Scientist: The target is 50S ribosomal protein L23: MNPYIIRKPVITEKSLLLAQTQNKYIFEVDKLANKDQIKDAIQEFFSVEVKNVNTIRRNRTTKRTGKKRTVTVVPQVKKAIVQLKEGHKIEMFDFNPNEGK

The starting design is an 84-residue minibinder: SMEELREEIRRLMRAVRKQFRKIRRHLNETREKMLRRMRRAGESERALERARRYQRDMERDFMDQIARVAMRRLERILERHRRQ

This is the structural model for those sequences.
């Protein structure tokens, strides 16, 4: 198992709604990870069963910033949309700010 | 009314605290399982410490993202109250 495949969750109001309504969860993942590696990592890390994985890759971009003509490289980000099998949930994405007890 | 505003804020804060506890609990469980597996595989002390740091950074980031969502919700609560 590669412990570094899952880099971080993507938490926004939209991603939380996606988790609640479609059982789909968004993660930033290692740029070299394939769908099978992502599936295995999620299943082991969260102890859940994964139905499907889709990946989204954004190309590296170069930006000029500041007056000194320096080049800033914007890192390539790979995201995965992970759909779980019925009956499986990732509780860490079960955030409802209107249900505080 | 002011009482309604206070109650909304209290609910939001309780939800955030509950969510932080969930995140800590799950990540602690996952980290301990991973570290046990790494020890059985003969990983060095340095490799174990790197994995701990990685998990701690992920936990912090996860909580920061939850806090940002909560802050946006708080802003909407205050905006709604101001219009009244």

Where do they meet?

Colleague: Two binder helices cover a hydrophobic target surface that includes Ile11, Phe45, Met92 and Phe95, bordered by charged residues. All structures and binding outcomes here come from computation, not experiment. A variant becomes the parent sequence only if it ranks better.

Scientist: What does p.Asp61Gly + p.Gln65Val do to the binder?

Colleague: It ranks far worse, with no reliable bound arrangement. In helix 2, Asp61 loses the charge that pairs with target Lys8, and valine cannot reproduce Gln65's hydrogen bonds to the target backbone at Pro9 and Ile11. Glycine may also weaken the helix.

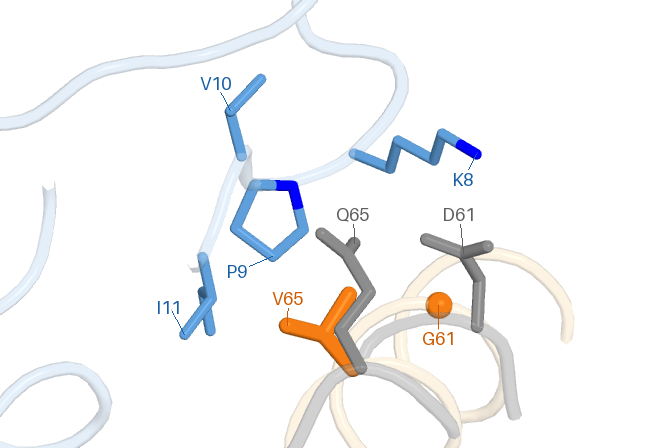
Replacements p.Asp61Gly + p.Gln65Val near target Lys8, Pro9 and Ile11, with old side chains gray, new ones orange and target residues blue. Only one of the repeated predictions is pictured each time, with dashes for its possible hydrogen bonds; the discussion ignores those that don't recur across predictions.

Scientist: And p.Leu12Phe + p.Arg25Phe + p.Gln55Leu + p.Met58Lys?

Colleague: This is predicted to impair binding greatly. Position 25 loses its salt bridge to target Glu91, and positions 55 and 58 leave target Phe45. Lys58 instead reaches the target's Arg7 and Ile6 backbone, while Phe12 stays against target Pro97. Uncovering hydrophobic surface may contribute.

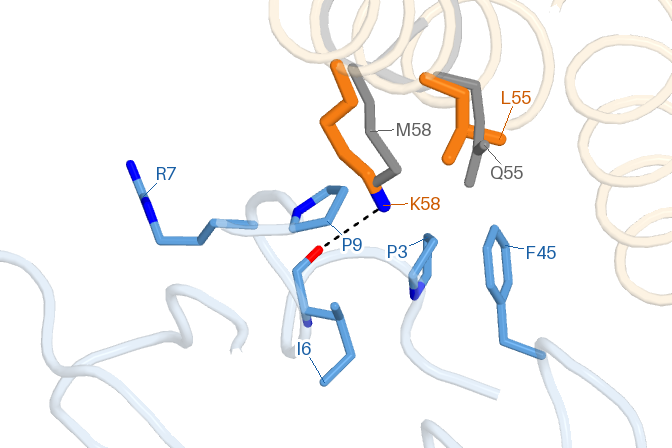
Replacements p.Gln55Leu + p.Met58Lys near target Ile6, Arg7 and Phe45.

Scientist: What about p.His26Phe + p.Ile66Ala?

Colleague: It ranks far worse. Phe26 still rests against target Phe46 and Met92 but cannot make histidine's hydrogen bond to the Phe45 backbone. Ala66 loses isoleucine's contact with target Phe95. Either loss could matter.

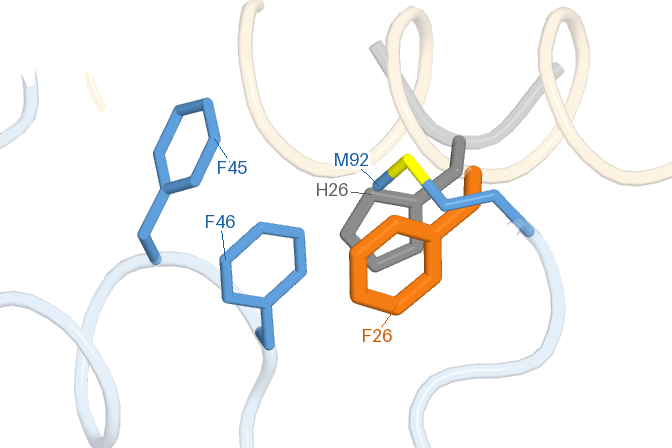
Replacement p.His26Phe beside target Phe45, Phe46 and Met92.

Scientist: How does p.Gln19Glu + p.Arg72Tyr fare?

Colleague: It is predicted to destabilize the complex greatly. Position 19 loses its hydrogen bond to the target's Met92 backbone and puts a negative charge near target Glu91. That likely penalty seems to outweigh Tyr72's new packing against target Thr12, Glu13 and Leu16.

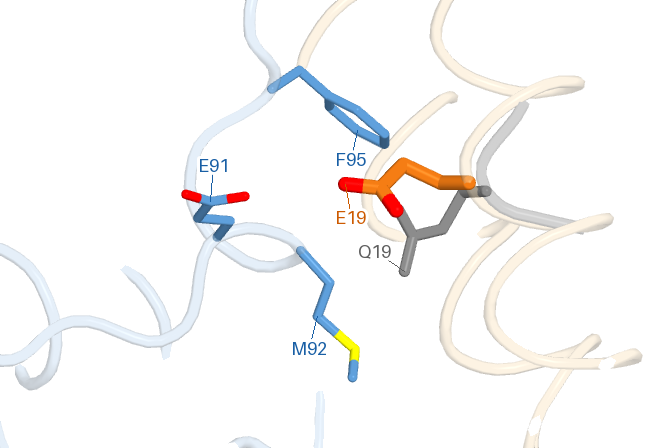
Replacement p.Gln19Glu near target Glu91, Met92 and Phe95, with the old binder overlaid on the new pose.

Scientist: And p.Gln65Phe + p.Arg73Asn?

Colleague: That ranks far worse, and the binder's placement becomes uncertain. Phenylalanine lacks the amide that bonds to the target backbone at Pro9 and Ile11, and asparagine may be too short to follow Arg73 to target Pro97 and Asn98.

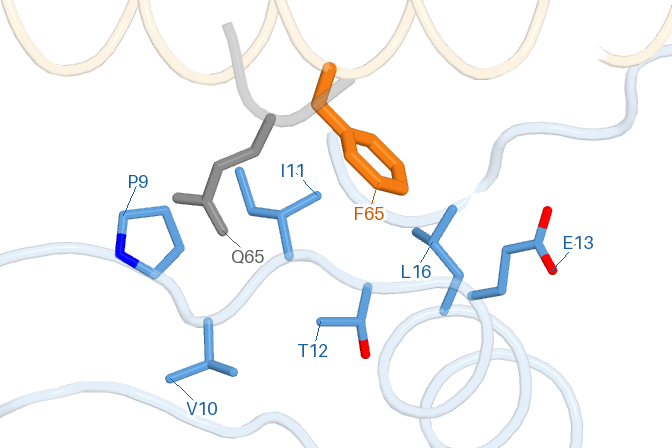
Replacement p.Gln65Phe near target Pro9, Ile11 and Thr12.

Scientist: What happens with p.Met34Val + p.Val69Leu?

Colleague: The pair is predicted to impair binding. The shorter Val34 only grazes target Pro3, where methionine packs, and Leu69 trades target Ile11 for Leu16. Binder His26 also loses its contacts with target Phe45 and Phe46.

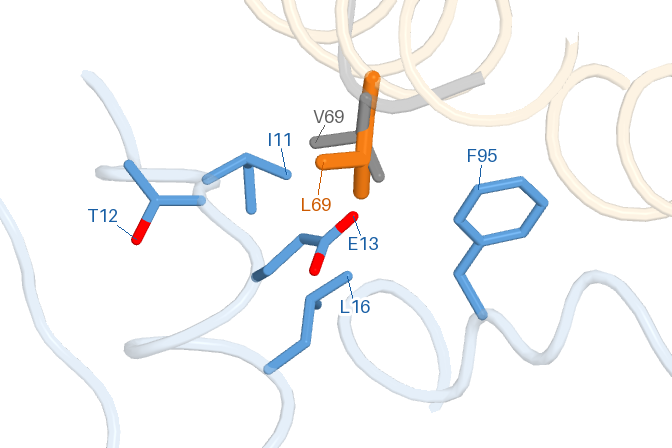
Replacement p.Val69Leu among target Ile11, Leu16 and Phe95.

Scientist: And p.Gln19Thr + p.Arg73Ala?

Colleague: It ranks better and becomes the parent sequence. Thr19 and Ala73 keep their packing against target Phe95 and Pro97, respectively, but give up hydrogen bonds to Met92 and Asn98. Binder Arg76 now bonds to that asparagine, and binder Ile66 gains target Ile11. These shifts may compensate, though they do not clearly explain the gain.

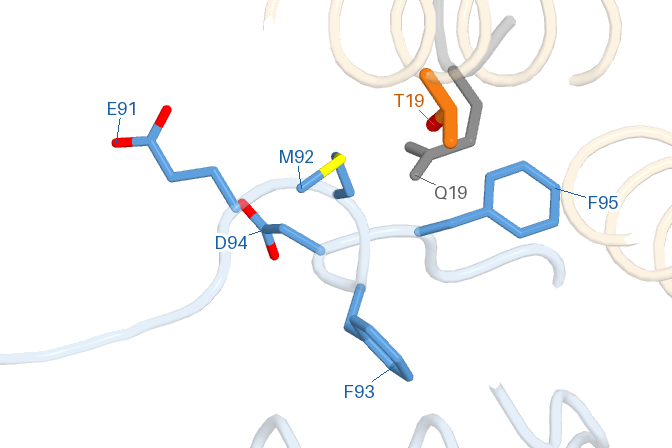
Replacement p.Gln19Thr beside target Met92, Asp94 and Phe95.

Scientist: What about p.Ile23Asp + p.Gln65Arg?

Colleague: It ranks far worse, leaving no trustworthy model of the complex. Aspartate puts a charge where Ile23 meets target Met92, probably a costly burial. Arginine may not fit the geometry of Gln65's bonds to the target backbone.

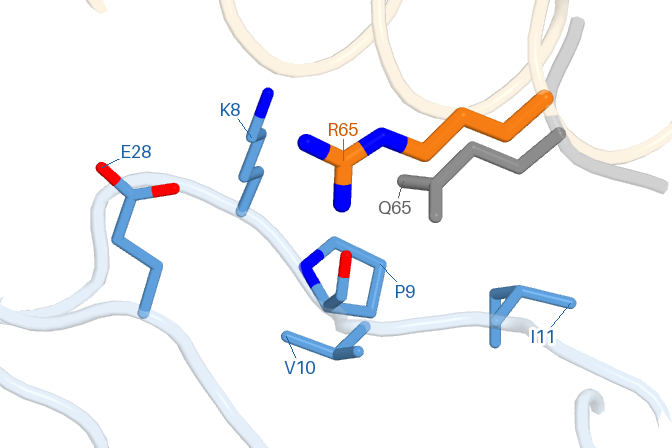
Replacement p.Gln65Arg overlaid on the earlier pose, near target Lys8, Pro9 and Ile11.

Scientist: How about p.Ile66Phe + p.Ala70Ser?

Colleague: This is predicted to impair binding severely. Phe66 keeps target Phe95 but loses Ile11, while Ser70, like alanine, only brushes Phe95. Binder Ala15 also loses Phe95, and His26 its bond to target Phe45, so the larger ring may disturb how the helices sit.

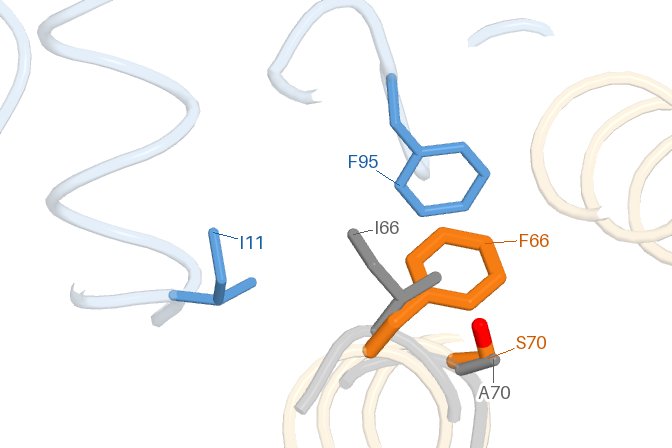
Replacements p.Ile66Phe + p.Ala70Ser beside target Ile11 and Phe95.

Scientist: And p.Leu12Ile + p.Tyr54Phe?

Colleague: It ranks about the same, so the parent sequence stays. Without the hydroxyl, position 54 loses hydrogen bonds to the target backbone at Tyr4 and Ile6, but its ring keeps Tyr4 and Arg7 and adds Pro3. Ile12 has less contact with target Pro97. The added packing may offset these losses.

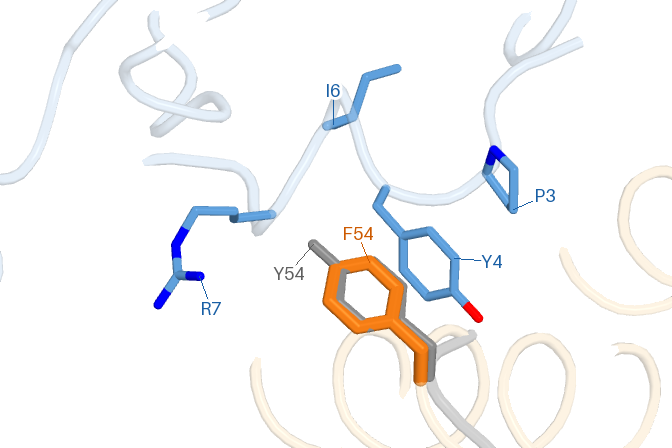
Replacement p.Tyr54Phe near target Pro3, Tyr4, Ile6 and Arg7.

Scientist: What does p.Met34Tyr + p.Ala51Ile do?

Colleague: It is predicted to stabilize the complex, and both replacements carry forward. Where Met34 meets only target Pro3, tyrosine also covers Met1, Glu44 and Phe45. Ile51 keeps target Pro3 and packs against Tyr4 in place of a backbone hydrogen bond. The larger side chains plausibly fill space around the target's N-terminus.

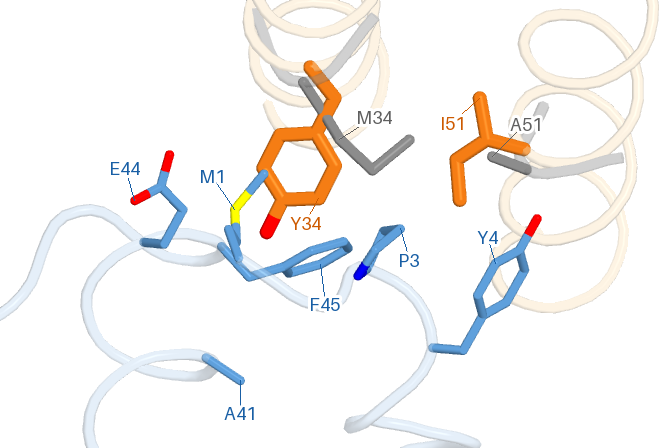
Replacements p.Met34Tyr + p.Ala51Ile near target Pro3, Tyr4, Glu44 and Phe45.

Scientist: And p.His26Thr + p.Arg72Met?

Colleague: That ranks far worse. Thr26 touches target Phe45 but loses histidine's bond to its backbone and the packing against Phe46 and Met92. Met72 gains target Glu13 and Leu16, yet the binder shifts, and its Ile23 also leaves Met92.

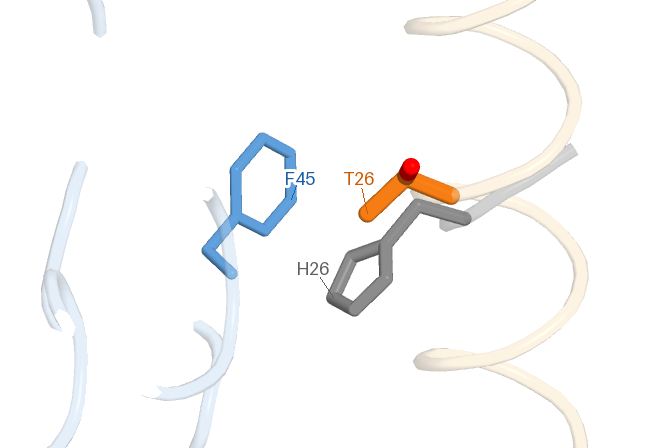
Replacement p.His26Thr beside target Phe45, with the old binder overlaid on the new pose.

Scientist: What about p.Leu12Phe + p.Ala15Met?

Colleague: The variant is predicted to impair binding. Phe12 keeps target Phe95 and Pro97, while Met15 keeps Phe95 and adds target Asn96. The contacts do not explain the decline.

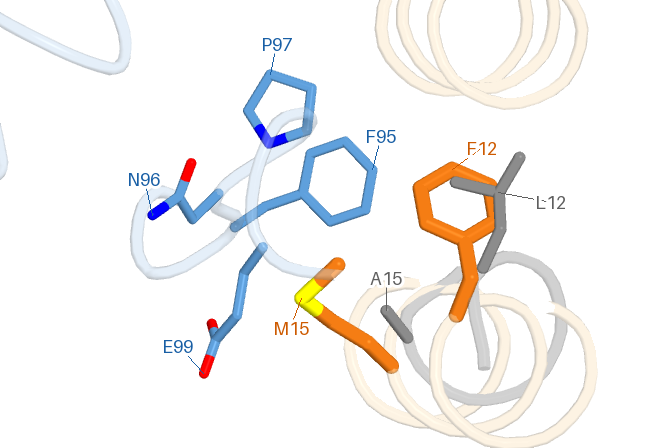
Replacements p.Leu12Phe + p.Ala15Met along target Phe95, Asn96 and Pro97.

Scientist: How does p.Arg11Tyr + p.Arg50Gln + p.Tyr54Trp + p.Ala73Lys fare?

Colleague: It ranks worse. Trp54 gains target Pro3 and Phe45 but loses the bond to the Tyr4 backbone. Lys73 bonds to target Asn98, while binder Val69 loses target Pro97. Tyr11 and Gln50 hardly reach the target. No single cause stands out.

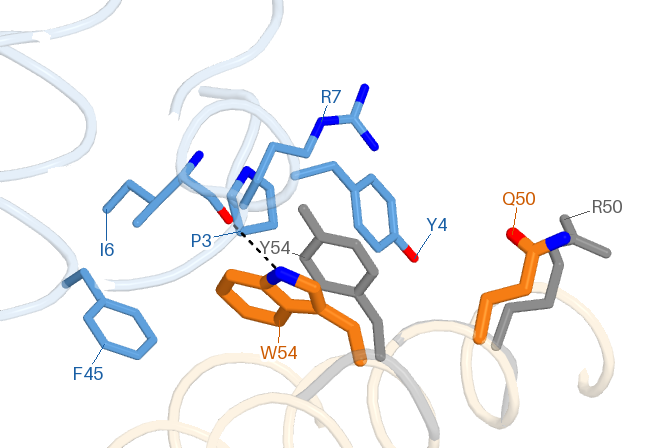
Replacements p.Arg50Gln + p.Tyr54Trp near target Pro3, Tyr4 and Phe45.

Scientist: And p.Lys33Arg + p.Arg37Lys + p.Gln55Val + p.Asp61Ser?

Colleague: Together they are predicted to improve binding, and all carry forward. Arg33 keeps lysine's hydrogen bond to the target's Glu44 backbone and adds the Phe45 backbone and Ser47, as suits a group with several donors. Lys37 preserves the salt bridge to Glu44, and positions 55 and 61 remain marginal. Binder His26 moves its hydrogen bond from target Phe45 to Glu91. The Arg33 network may help, but its effect is not isolated.

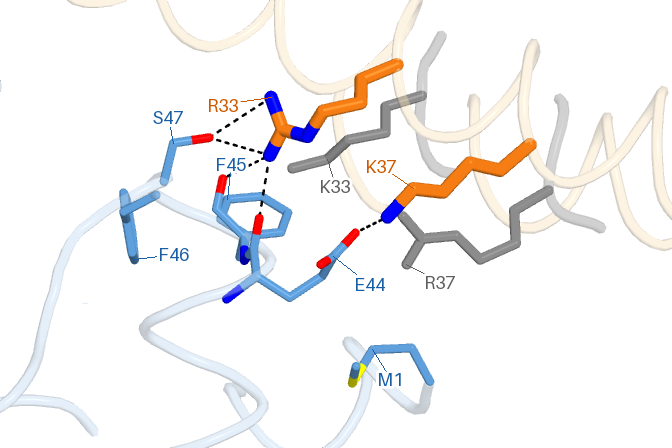
Replacements p.Lys33Arg + p.Arg37Lys beside target Glu44, Phe45 and Ser47.

Scientist: What about p.Tyr34Asp + p.Phe62Lys?

Colleague: It is predicted to destabilize the complex greatly, and no dependable binding mode emerges. In the parent sequence, Phe62 nestles among target Pro9, Ile11, Phe46, Met92 and Phe93, a poor environment for a charge. Asp34 removes another ring and may repel target Glu44.

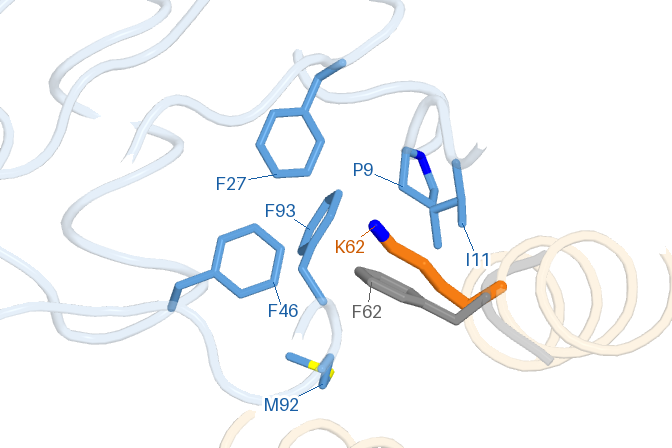
Replacement p.Phe62Lys overlaid on the earlier pose, among target Ile11, Phe46, Met92 and Phe93.

Scientist: Which design is best overall?

Colleague: The one carrying p.Gln19Thr + p.Lys33Arg + p.Met34Tyr + p.Arg37Lys + p.Ala51Ile + p.Gln55Val + p.Asp61Ser + p.Arg73Ala ranks far better than the start and has a confidently predicted interface: SMEELREEIRRLMRAVRKTFRKIRRHLNETRERYLRKMRRAGESERALERIRRYVRDMERSFMDQIARVAMRALERILERHRRQ

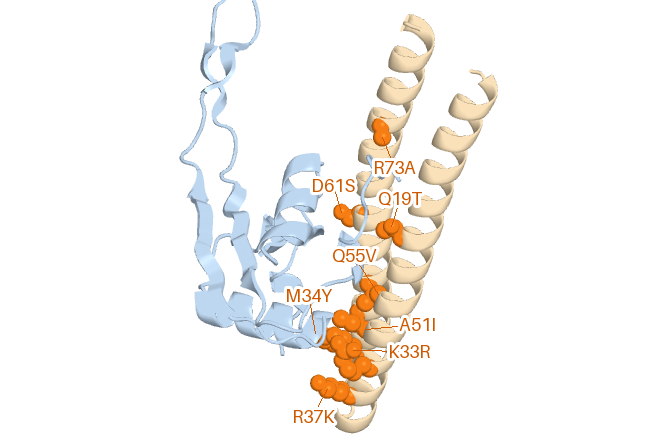
The final complex, with the target pale blue, the binder pale orange and side chains that differ from the start as orange spheres.

Scientist: So what does this target want from a binder?

Colleague: Replacements come in groups here, so preferences at single positions are inferences. The predictions favor a hydrophobic center: binder Phe62 in the nonpolar cluster, Ile23 on target Met92, Met58 on target Phe45, and Ile66 and Val69 across target Ile11 and Phe95. Near the target's N-terminus they favor the bulk of binder Tyr34 and Ile51, with tyrosine or phenylalanine at 54.

Around that center they favor polar groups that meet the target backbone, as binder Gln65, Arg33 and the small, neutral Thr19 do. They also favor keeping binder His26, which both packs and hydrogen-bonds, and positive charges at 25 and 37 facing target Glu91 and Glu44.

They disfavor charges at binder positions 23, 34, 58 and 62, an acid at 19, extra bulk at 12 and 15, and resizing Ile66. Every variant replacing binder Gln65 or His26 ranks far worse, and added contacts elsewhere are no assurance of better predicted binding.